# Fitting a helical minibinder to a YdhG-like domain

The site on this bacterial YdhG-like domain-containing protein mixed two kinds of chemistry. Tyrosine rings, a methionine and an isoleucine offered surface for packing, while the surrounding loops presented charges, amides and exposed backbone. A binder had to cover the first kind while replacing the hydrogen bonds to water that the second would lose.

Target sequence: MSETNQCESLEAYFNAQPEKTKQALLKLKECNLEVIPNTTELFNYNIPAYTLVEEGKREQQIMIAGYENHVGFYPNSTTIEKFKTELNGNKTGKGTVQFPLDKPLPKELIIKMIKFRLELLNTTKT

Starting binder, 88 residues: QNEAELRRFERFLTAKEVKLLRAIVRGMRENGSFDDAHVAGLFNSVGKRSKDLLESLYRFLLRNVSEENREDLEELYQNALENVEARQ

Predicted structure:
Amino acid sequence: MSETNQCESLEAYFNAQPEKTKQALLKLKECNLEVIPNTTELFNYNIPAYTLVEEGKREQQIMIAGYENHVGFYPNSTTIEKFKTELNGNKTGKGTVQFPLDKPLPKELIIKMIKFRLELLNTTKT
Amino acid sequence: QNEAELRRFERFLTAKEVKLLRAIVRGMRENGSFDDAHVAGLFNSVGKRSKDLLESLYRFLLRNVSEENREDLEELYQNALENVEARQ
């Protein structure tokens, strides 16, 4: 039927987070849903993932993760580079940005990043 | 690269974790880099069970990643370690 290894479900993942982390992750999920209302929520990589297109594989997914003092947003390296100026106040890696829990999530910026990620897919399809 | 070492880790990992680890190692072998989200997922999952296994995986991956990507890998490890320590 379904995998039950270590009870690694989406519900268990969110419920295991500290409350502030959980609320921030839910806001990140909402940003994905706002841009892609028909997204599928997945857990194939042990953190929440959101498809950019129907049945999207890894390269067509955005991921989020919860930590003690921040949430992680994983759009991809091209998106991080595109928004480097706007992300100047945040810790970034090659394909990731951290949003600290002691500041409001920048919803408008996150939505722009998700929209850009979706536009990238449409460009590579042609 | 060292298949024997990889197989030793696999004995302590779930099927999903093995799939993640092999995807990460493939990327590192091909270009010295890695998918940040795959590493985050692997470290998050393993760290829930064993701080020692998390550290051993980190050291293994550190030997396989290019110099320019070491700092990013370390940051992912430190984030997972903070979660492990906060839960104790």
């Amino acid at each position: 039927m379904s995998e039950t290894n270590q009870c690694e479900s989406l519900e268990a993942y969110f419920n295991a987070q500290p409350e502030k982390t959980k609320q921030a992750l839910l806001k990140l999920k909402e940003c994905n849903l706002e841009v892609i209302p028909n997204t599928t929520e997945l857990f194939n990589y042990n953190i929440p993932a959101y498809t950019l297109v129907e049945e999207g594989k890894r390269e067509q997914q955005i991921m989020i993760a919860g930590y003690e003092n921040h949430v992680g947003f994983y759009p991809n390296s091209t998106t991080i580079e595109k928004f480097k100026t706007e992300l100047n106040g945040n810790k970034t890696g090659k394909g990731t940005v951290q949003f600290p829990l002691d500041k409001p999530l920048p919803k408008e910026l996150i939505i722009k990043m998700i929209k850009f990620r979706l536009e990238l897919l449409n460009t590579t399809k042609t | 690269q060292n298949e024997a070492e990889l197989r030793r880790f696999e004995r302590f990992l779930t099927a999903k974790e093995v799939k993640l680890l092999r995807a990460i190692v493939r990327g590192m072998r091909e270009n010295g880099s890695f998918d940040d989200a795959h590493v985050a997922g692997l470290f998050n999952s393993v760290g829930k069970r064993s701080k020692d296994l998390l550290e051993s995986l980190y050291r293994f991956l550190l030997r396989n990643v290019s110099e320019e990507n070491r700092e990013d890998l370390e940051e992912l490890y430190q984030n997972a370690l903070e979660n492990v320590e906060a839960r104790q």

Nothing here was measured in a laboratory: structures and outcomes alike were computed. Every mutation was made in the binder, starting from the best design up to that point, called the parent.

## Helices 3 and 5 against the target's loops

The first trial was Asp36→Glu in helix 3, where the aspartate lay against target Tyr74, Gly95 and Thr96 and hydrogen-bonded to the Gly95 backbone. Predicted binding moved upward, and this variant became the parent. Glutamate kept those contacts and also bonded to the backbone of target Lys94. Its extra methylene probably let the carboxylate reach further along the loop.

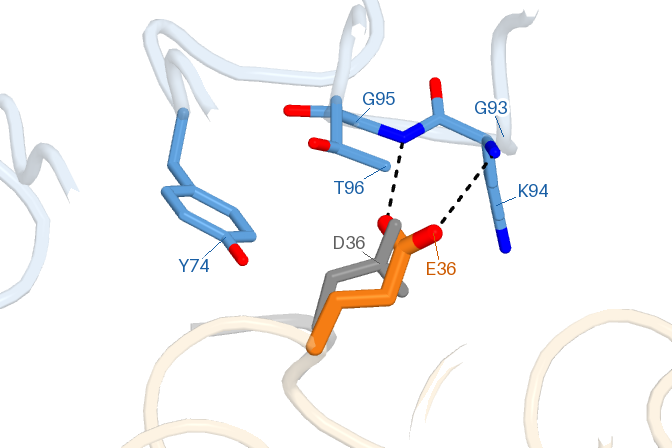
Asp36→Glu beside target Tyr74 and Gly93 to Thr96, with the old side chain gray, the new one orange and target residues blue. Throughout, dashed lines are the polar contacts of just the one model drawn; a bond that most other predictions lack is treated as absent in the text.

Asn79→Ala, in helix 5, replaced an amide that rested on target Tyr67 and His70 and hydrogen-bonded to the histidine. Carrying it, the binder formed a weaker predicted interaction than the parent. Alanine touched only Tyr67, and binder Glu75 lost its bond to target Gln98. A methyl group was apparently no substitute for the polar link.

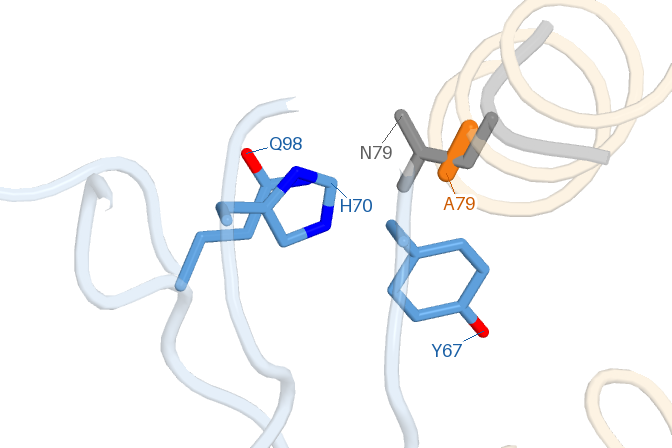
Asn79→Ala with target Tyr67, His70 and Gln98.

Ser45→Ala removed a hydroxyl from a helix 3 residue lying against target Asn46. It produced a gain in predicted binding and was carried forward. Alanine touched the same residue, so the contacts did not explain the gain. Its greater helix propensity, or no longer having to strip water from a hydroxyl, may have helped.

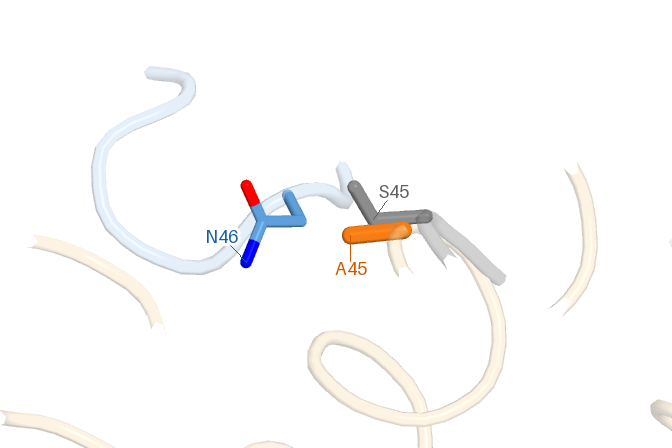
Ser45→Ala next to target Asn46.

His38→Glu/Ala45→Ser/Asn69→Asp altered a histidine lying on target Tyr45 and Arg58, the alanine against target Asn46, and a loop residue that grazed target Lys94. Per the model, binding moved neither up nor down, and the parent stayed. Binder Glu38 kept Tyr45 but left Arg58, Ser45 still met Asn46, and binder Asp69 and Glu68 formed salt bridges with Lys94. These charge pairs may have offset the returning serine, but the effects could not be separated.

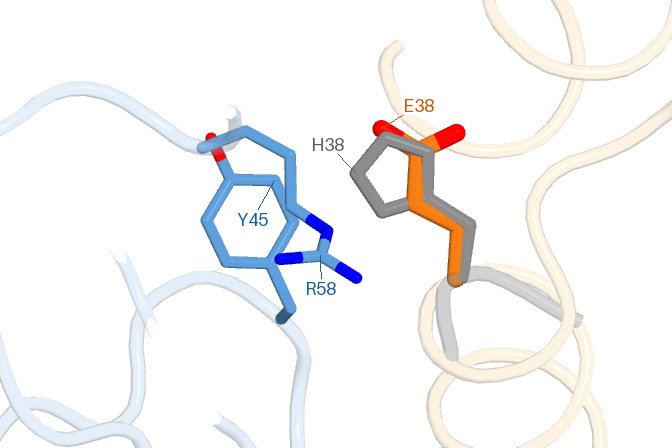
His38→Glu with target Tyr45 and Arg58.

## The tyrosines, Met63 and Ile47

Ala37→Lys changed a helix 3 residue that sat against target Met63 and Tyr74. The predicted interaction was far weaker than the parent's, and the model could not place the binder with confidence. A long, charged side chain was probably hard to accommodate on a largely nonpolar patch already within a methyl group's reach.

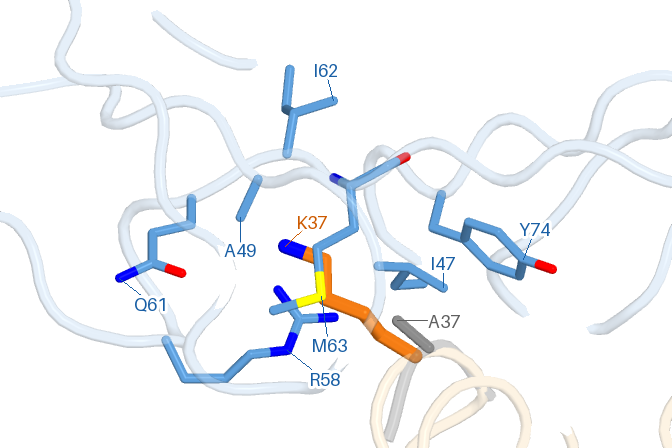
Ala37→Lys, laid onto the earlier design's pose, among target residues including Arg58, Met63 and Tyr74.

Asn79→Met returned to the amide beside target Tyr67 and His70. It produced a large loss in predicted binding. Methionine touched both, and Gln98 too, but made no bond to His70; binder Glu75 lost its bond to Gln98, and binder Asp72 its bond to the target Lys94 backbone. Together with the alanine result, this suggested that the position needed hydrogen bonding more than added surface.

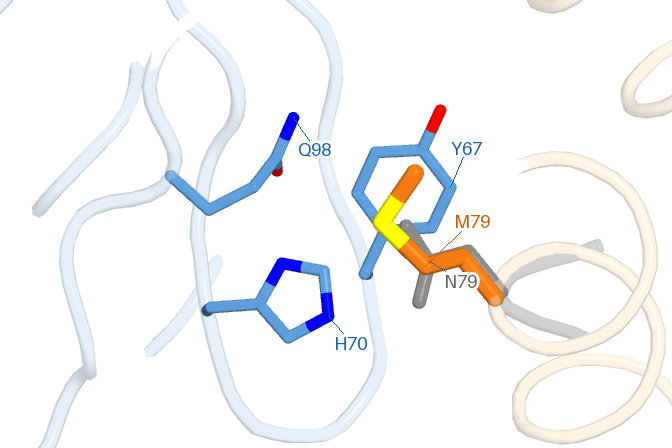
Asn79→Met with target Tyr67, His70 and Gln98.

Gly41→Leu added a side chain where helix 3 only brushed target Tyr45, Asn46 and Ile47. Predicted binding moved sharply downward. Leucine reached Ile47, but the binder shifted: its Glu36 left target Tyr74 and its Lys16 left target Phe43 and Asn44, despite new contacts elsewhere. The leucine seemed to act as a wedge.

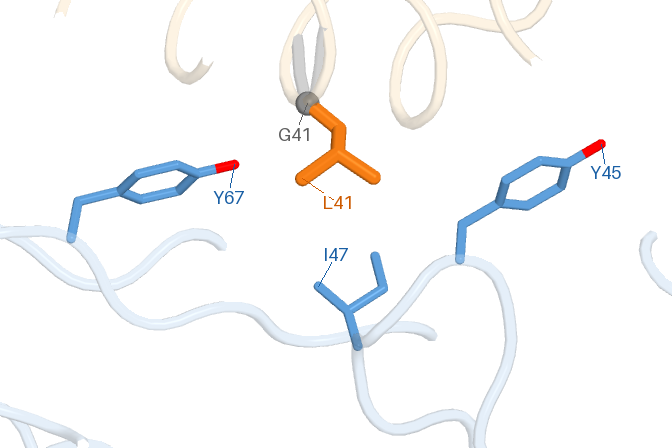
Gly41→Leu with target Tyr45, Ile47 and Tyr67, the old binder laid onto the new pose.

Gly41→Ile/Ala80→Asn/Glu82→Val changed that glycine and two helix 5 residues, the alanine skimming target Tyr67 and the glutamate skimming target Glu68 and Asn69. This binder's computed interaction was far weaker than the parent's, with no reliable placement. Crowding by isoleucine would have fitted the leucine result, although the other mutations could have contributed.

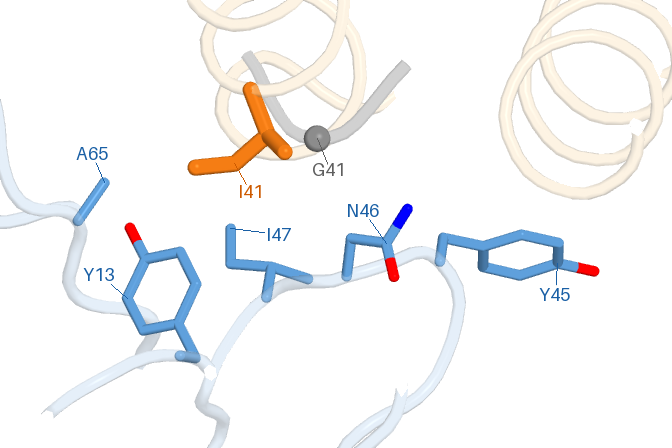
Gly41→Ile near target Tyr13, Tyr45, Asn46, Ile47 and Ala65.

## Around the target's Tyr45 and Glu68 loops

In Leu13→Met/Glu17→Asn/Asn83→Ser, the first two residues, in a loop and helix 2, had no lasting target contact. Binder Asn83, in helix 5, lay on target Tyr67 and bonded to the backbones of target Gly66 and Glu68. The set produced a predicted gain in binding and became the parent. Met13 stayed clear of the target, while Asn17 bonded to target Asn46 and binder Lys16 gave up its bonds to Asn46 and Phe43. Ser83 kept only the bond to target Glu68. The new amide pairing might have helped, but no mutation was tested alone.

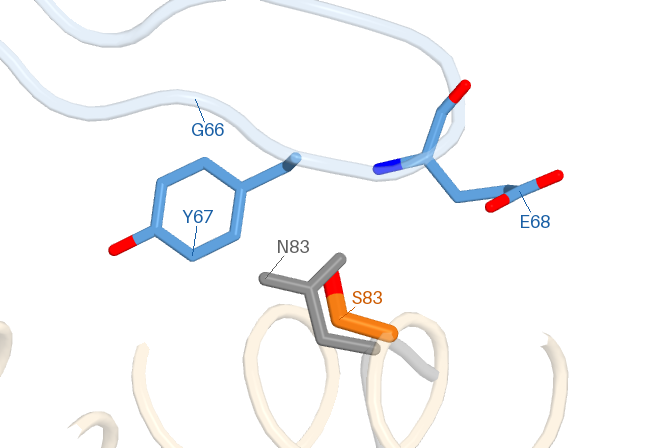
Asn83→Ser beside target Gly66, Tyr67 and Glu68.

Gly41→Ala placed just a methyl group on the glycine facing target Tyr45, Asn46 and Ile47. Per the model, binding fell steeply. Alanine touched Ile47, and binder Asn44 lost its bond to the target Asn46 backbone. Since even this smallest addition was costly, the helix probably had to pass too close to the loop for any side chain.

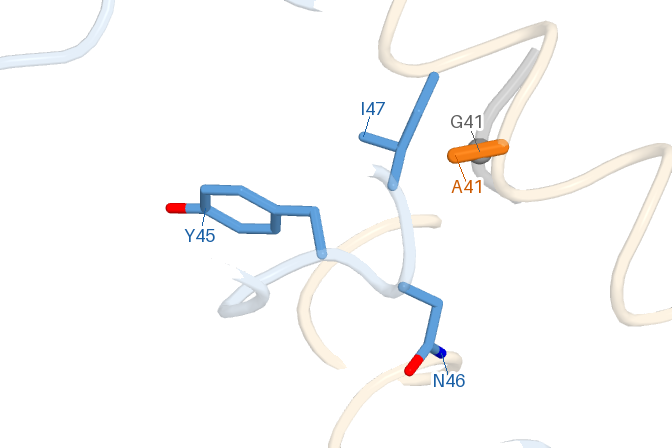
Gly41→Ala facing target Tyr45, Asn46 and Ile47.

Lys16→Tyr/Leu20→His/His38→Phe replaced a lysine now hardly touching target Asn44, a helix 2 leucine on target Tyr45, and the histidine against Tyr45 and Arg58. The modelled interaction was weaker than the parent's. Binder Tyr16 lay on target Asn44 and bonded to its backbone, and His20 and Phe38 both met Tyr45, but the Arg58 contact and binder Ser83's hydrogen bond disappeared. Either loss, or the more polar residue at position 20, could have mattered.

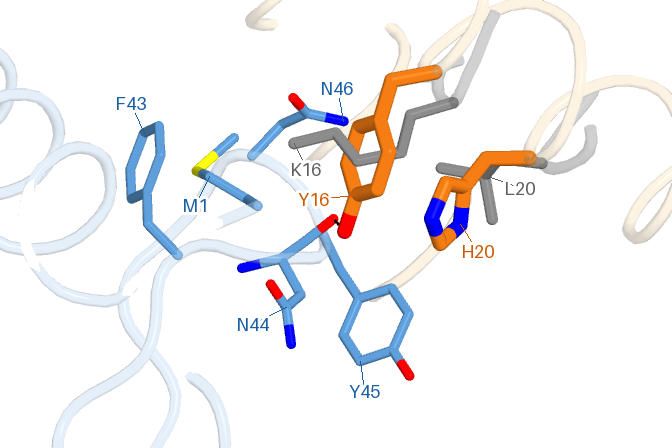
Lys16→Tyr and Leu20→His near target Met1 and Phe43 to Asn46.

Ala37→Asn/Leu42→Met/Leu76→Lys changed the alanine on target Met63 and Tyr74 and two leucines with only glancing contacts, the first to target Tyr45 and Asn46, the second to Tyr74. The result was a large predicted loss, with no dependable binding orientation. A larger, polar residue at position 37 was again a suspect, though replacing the leucines might also have disturbed the binder's own packing.

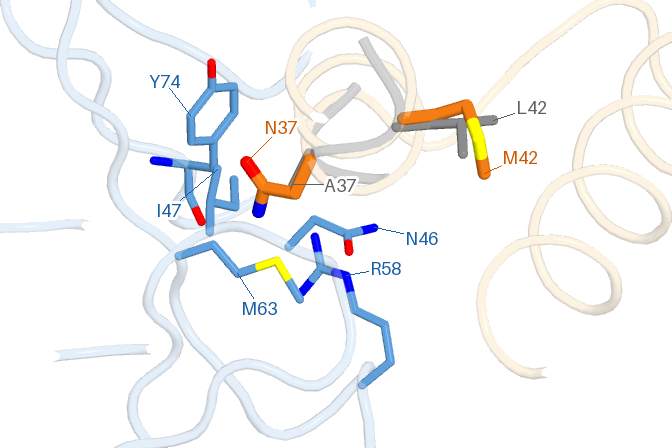
Ala37→Asn and Leu42→Met, laid onto the earlier design's pose, with target Asn46, Ile47, Arg58, Met63 and Tyr74.

Met28→Ala/His38→Gln/Glu82→Ser involved a helix 2 methionine without persistent target contact, the histidine on target Tyr45 and Arg58, and a glutamate that now rested on target Glu68 and bonded to target Asn69. Predicted binding moved downward. Ala28 stayed out of contact, Gln38 bonded to Tyr45 but missed Arg58, and Ser82 scarcely reached the target. Binder Ala40 left target Tyr74 and binder Asn44 lost its backbone bond, hinting that helix 3 sat less well, though the mutation responsible was unclear.

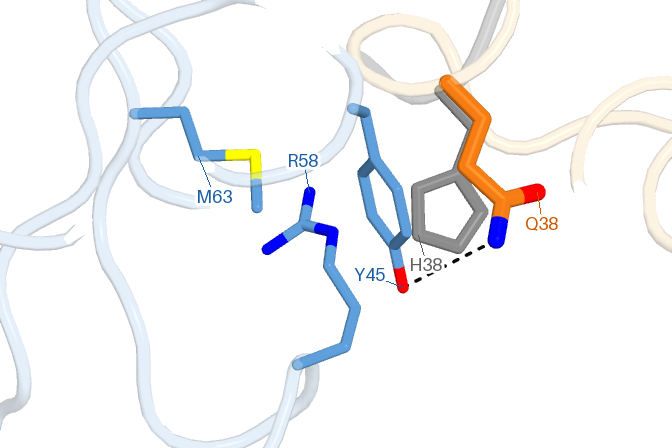
His38→Gln with target Tyr45, Arg58 and Met63.

## Helix 5 and the target's Lys94 loop

Glu82→Arg reversed the charge of the binder residue touching target Glu68 and Asn69. The predicted interaction roughly matched the parent's, and the parent was kept. Arginine only grazed target Glu68, forming no salt bridge, and the Asn69 bond vanished. That bond was apparently dispensable, and placing opposite charges near each other did not guarantee a pair.

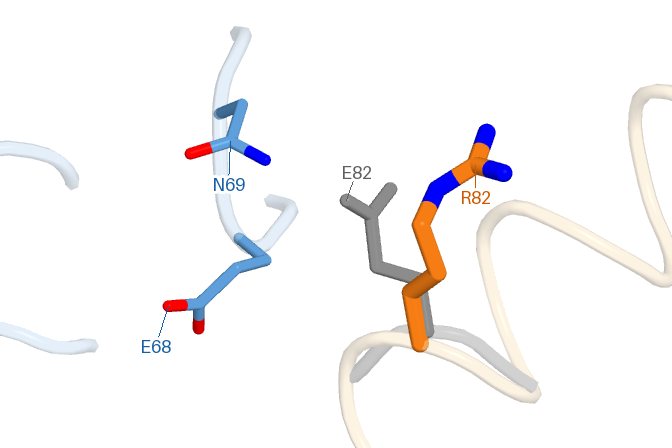
Glu82→Arg near target Glu68 and Asn69.

Glu36→Met/Glu82→Gln/Ala86→Tyr replaced the glutamate spanning target Tyr74 and the Lys94 loop, the glutamate by target Glu68 and Asn69, and an alanine against target Glu68. Together they produced a loss in predicted binding. Met36 lay on target Gly93, Lys94 and Thr96 but lost Tyr74 and the backbone bonds. Gln82 made little contact, while Tyr86 touched target Glu68 and Pro18. Because position 82 had tolerated arginine, the missing carboxylate at 36 was a plausible, though unproven, cause.

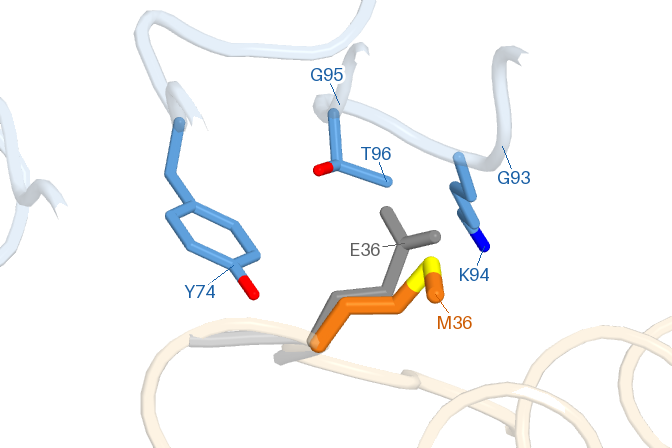
Glu36→Met beside target Tyr74 and Gly93 to Thr96.

Asn69→Ser shortened a binder loop residue that by now hydrogen-bonded to target Lys94. Per the model, binding held about level, so the parent stayed. Serine made no lasting contact, and binder Ser83's bond also lapsed. A bond to a flexible lysine side chain probably offered little over one to water.

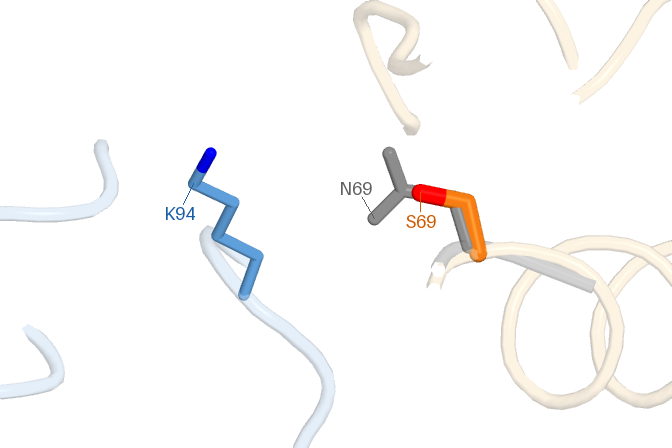
Asn69→Ser near target Lys94.

Ser83→Glu replaced the hydroxyl bonded to the target Glu68 backbone. Carrying it, the binder formed a weaker computed interaction than the parent. Glutamate merely skimmed target Gln17, Gly66 and Tyr67, and binder Glu82 lost its contacts. The serine's bond had just lapsed without evident cost, so the extra length, or the negative charge near target Glu68, seemed the likelier problem.

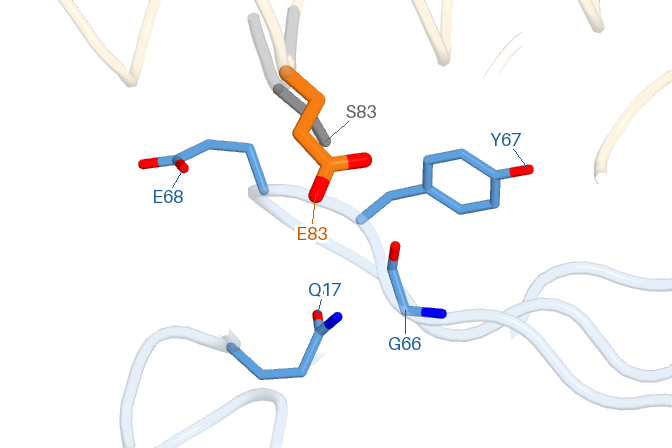
Ser83→Glu with target Gln17, Gly66, Tyr67 and Glu68.

Glu68→Gln neutralized a binder loop residue resting on target Lys94. It produced essentially no net change in predicted binding and was not kept. Glutamine had no stable target contact, again suggesting that this loop contributed little.

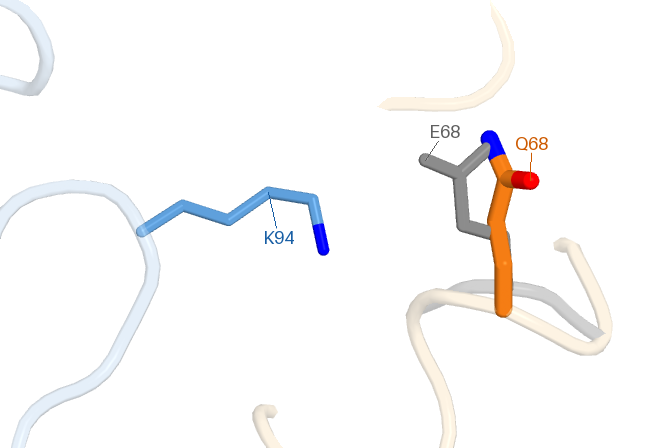
Binder Glu68→Gln near target Lys94.

## The whole interface

The best design carried Leu13→Met/Glu17→Asn/Asp36→Glu/Ser45→Ala/Asn83→Ser. Its interface was confidently modelled, and its predicted binding was far better than that of the starting design.

Final binder: QNEAELRRFERFMTAKNVKLLRAIVRGMRENGSFDEAHVAGLFNAVGKRSKDLLESLYRFLLRNVSEENREDLEELYQNALESVEARQ

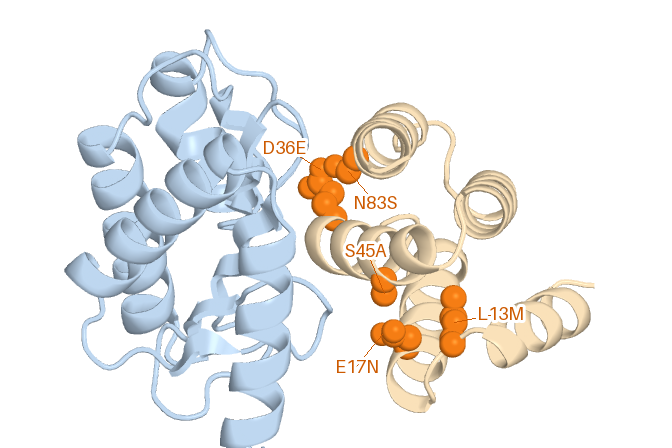
The final complex, with the target pale blue, the binder pale orange and side chains that differ from the start as orange spheres.

The predictions favored a close-fitting helix 3, with glycine at binder position 41 opposite target Ile47, alanine at 37 against Met63 and Tyr74, and alanine over serine at 45 against Asn46. They also favored well-placed polar groups: glutamate at 36 for the backbone of target Lys94 and Gly95, and asparagine at 79 for target His70. Serine at 83 and asparagine at 17 suited the target's Glu68 backbone and Asn46, respectively, though they arrived together.

Binder Leu20 and His38 covered target Tyr45, and binder Asp35, Asp72 and Glu75 paired with target Arg58, Lys94 and Lys91, but none was tested alone. Binder positions 68, 69 and 82 tolerated single substitutions with little effect. The changes the predictions disfavored were any added side chain at 41, a bulky polar or charged residue at 37, a nonpolar one at 79, and glutamate at 83.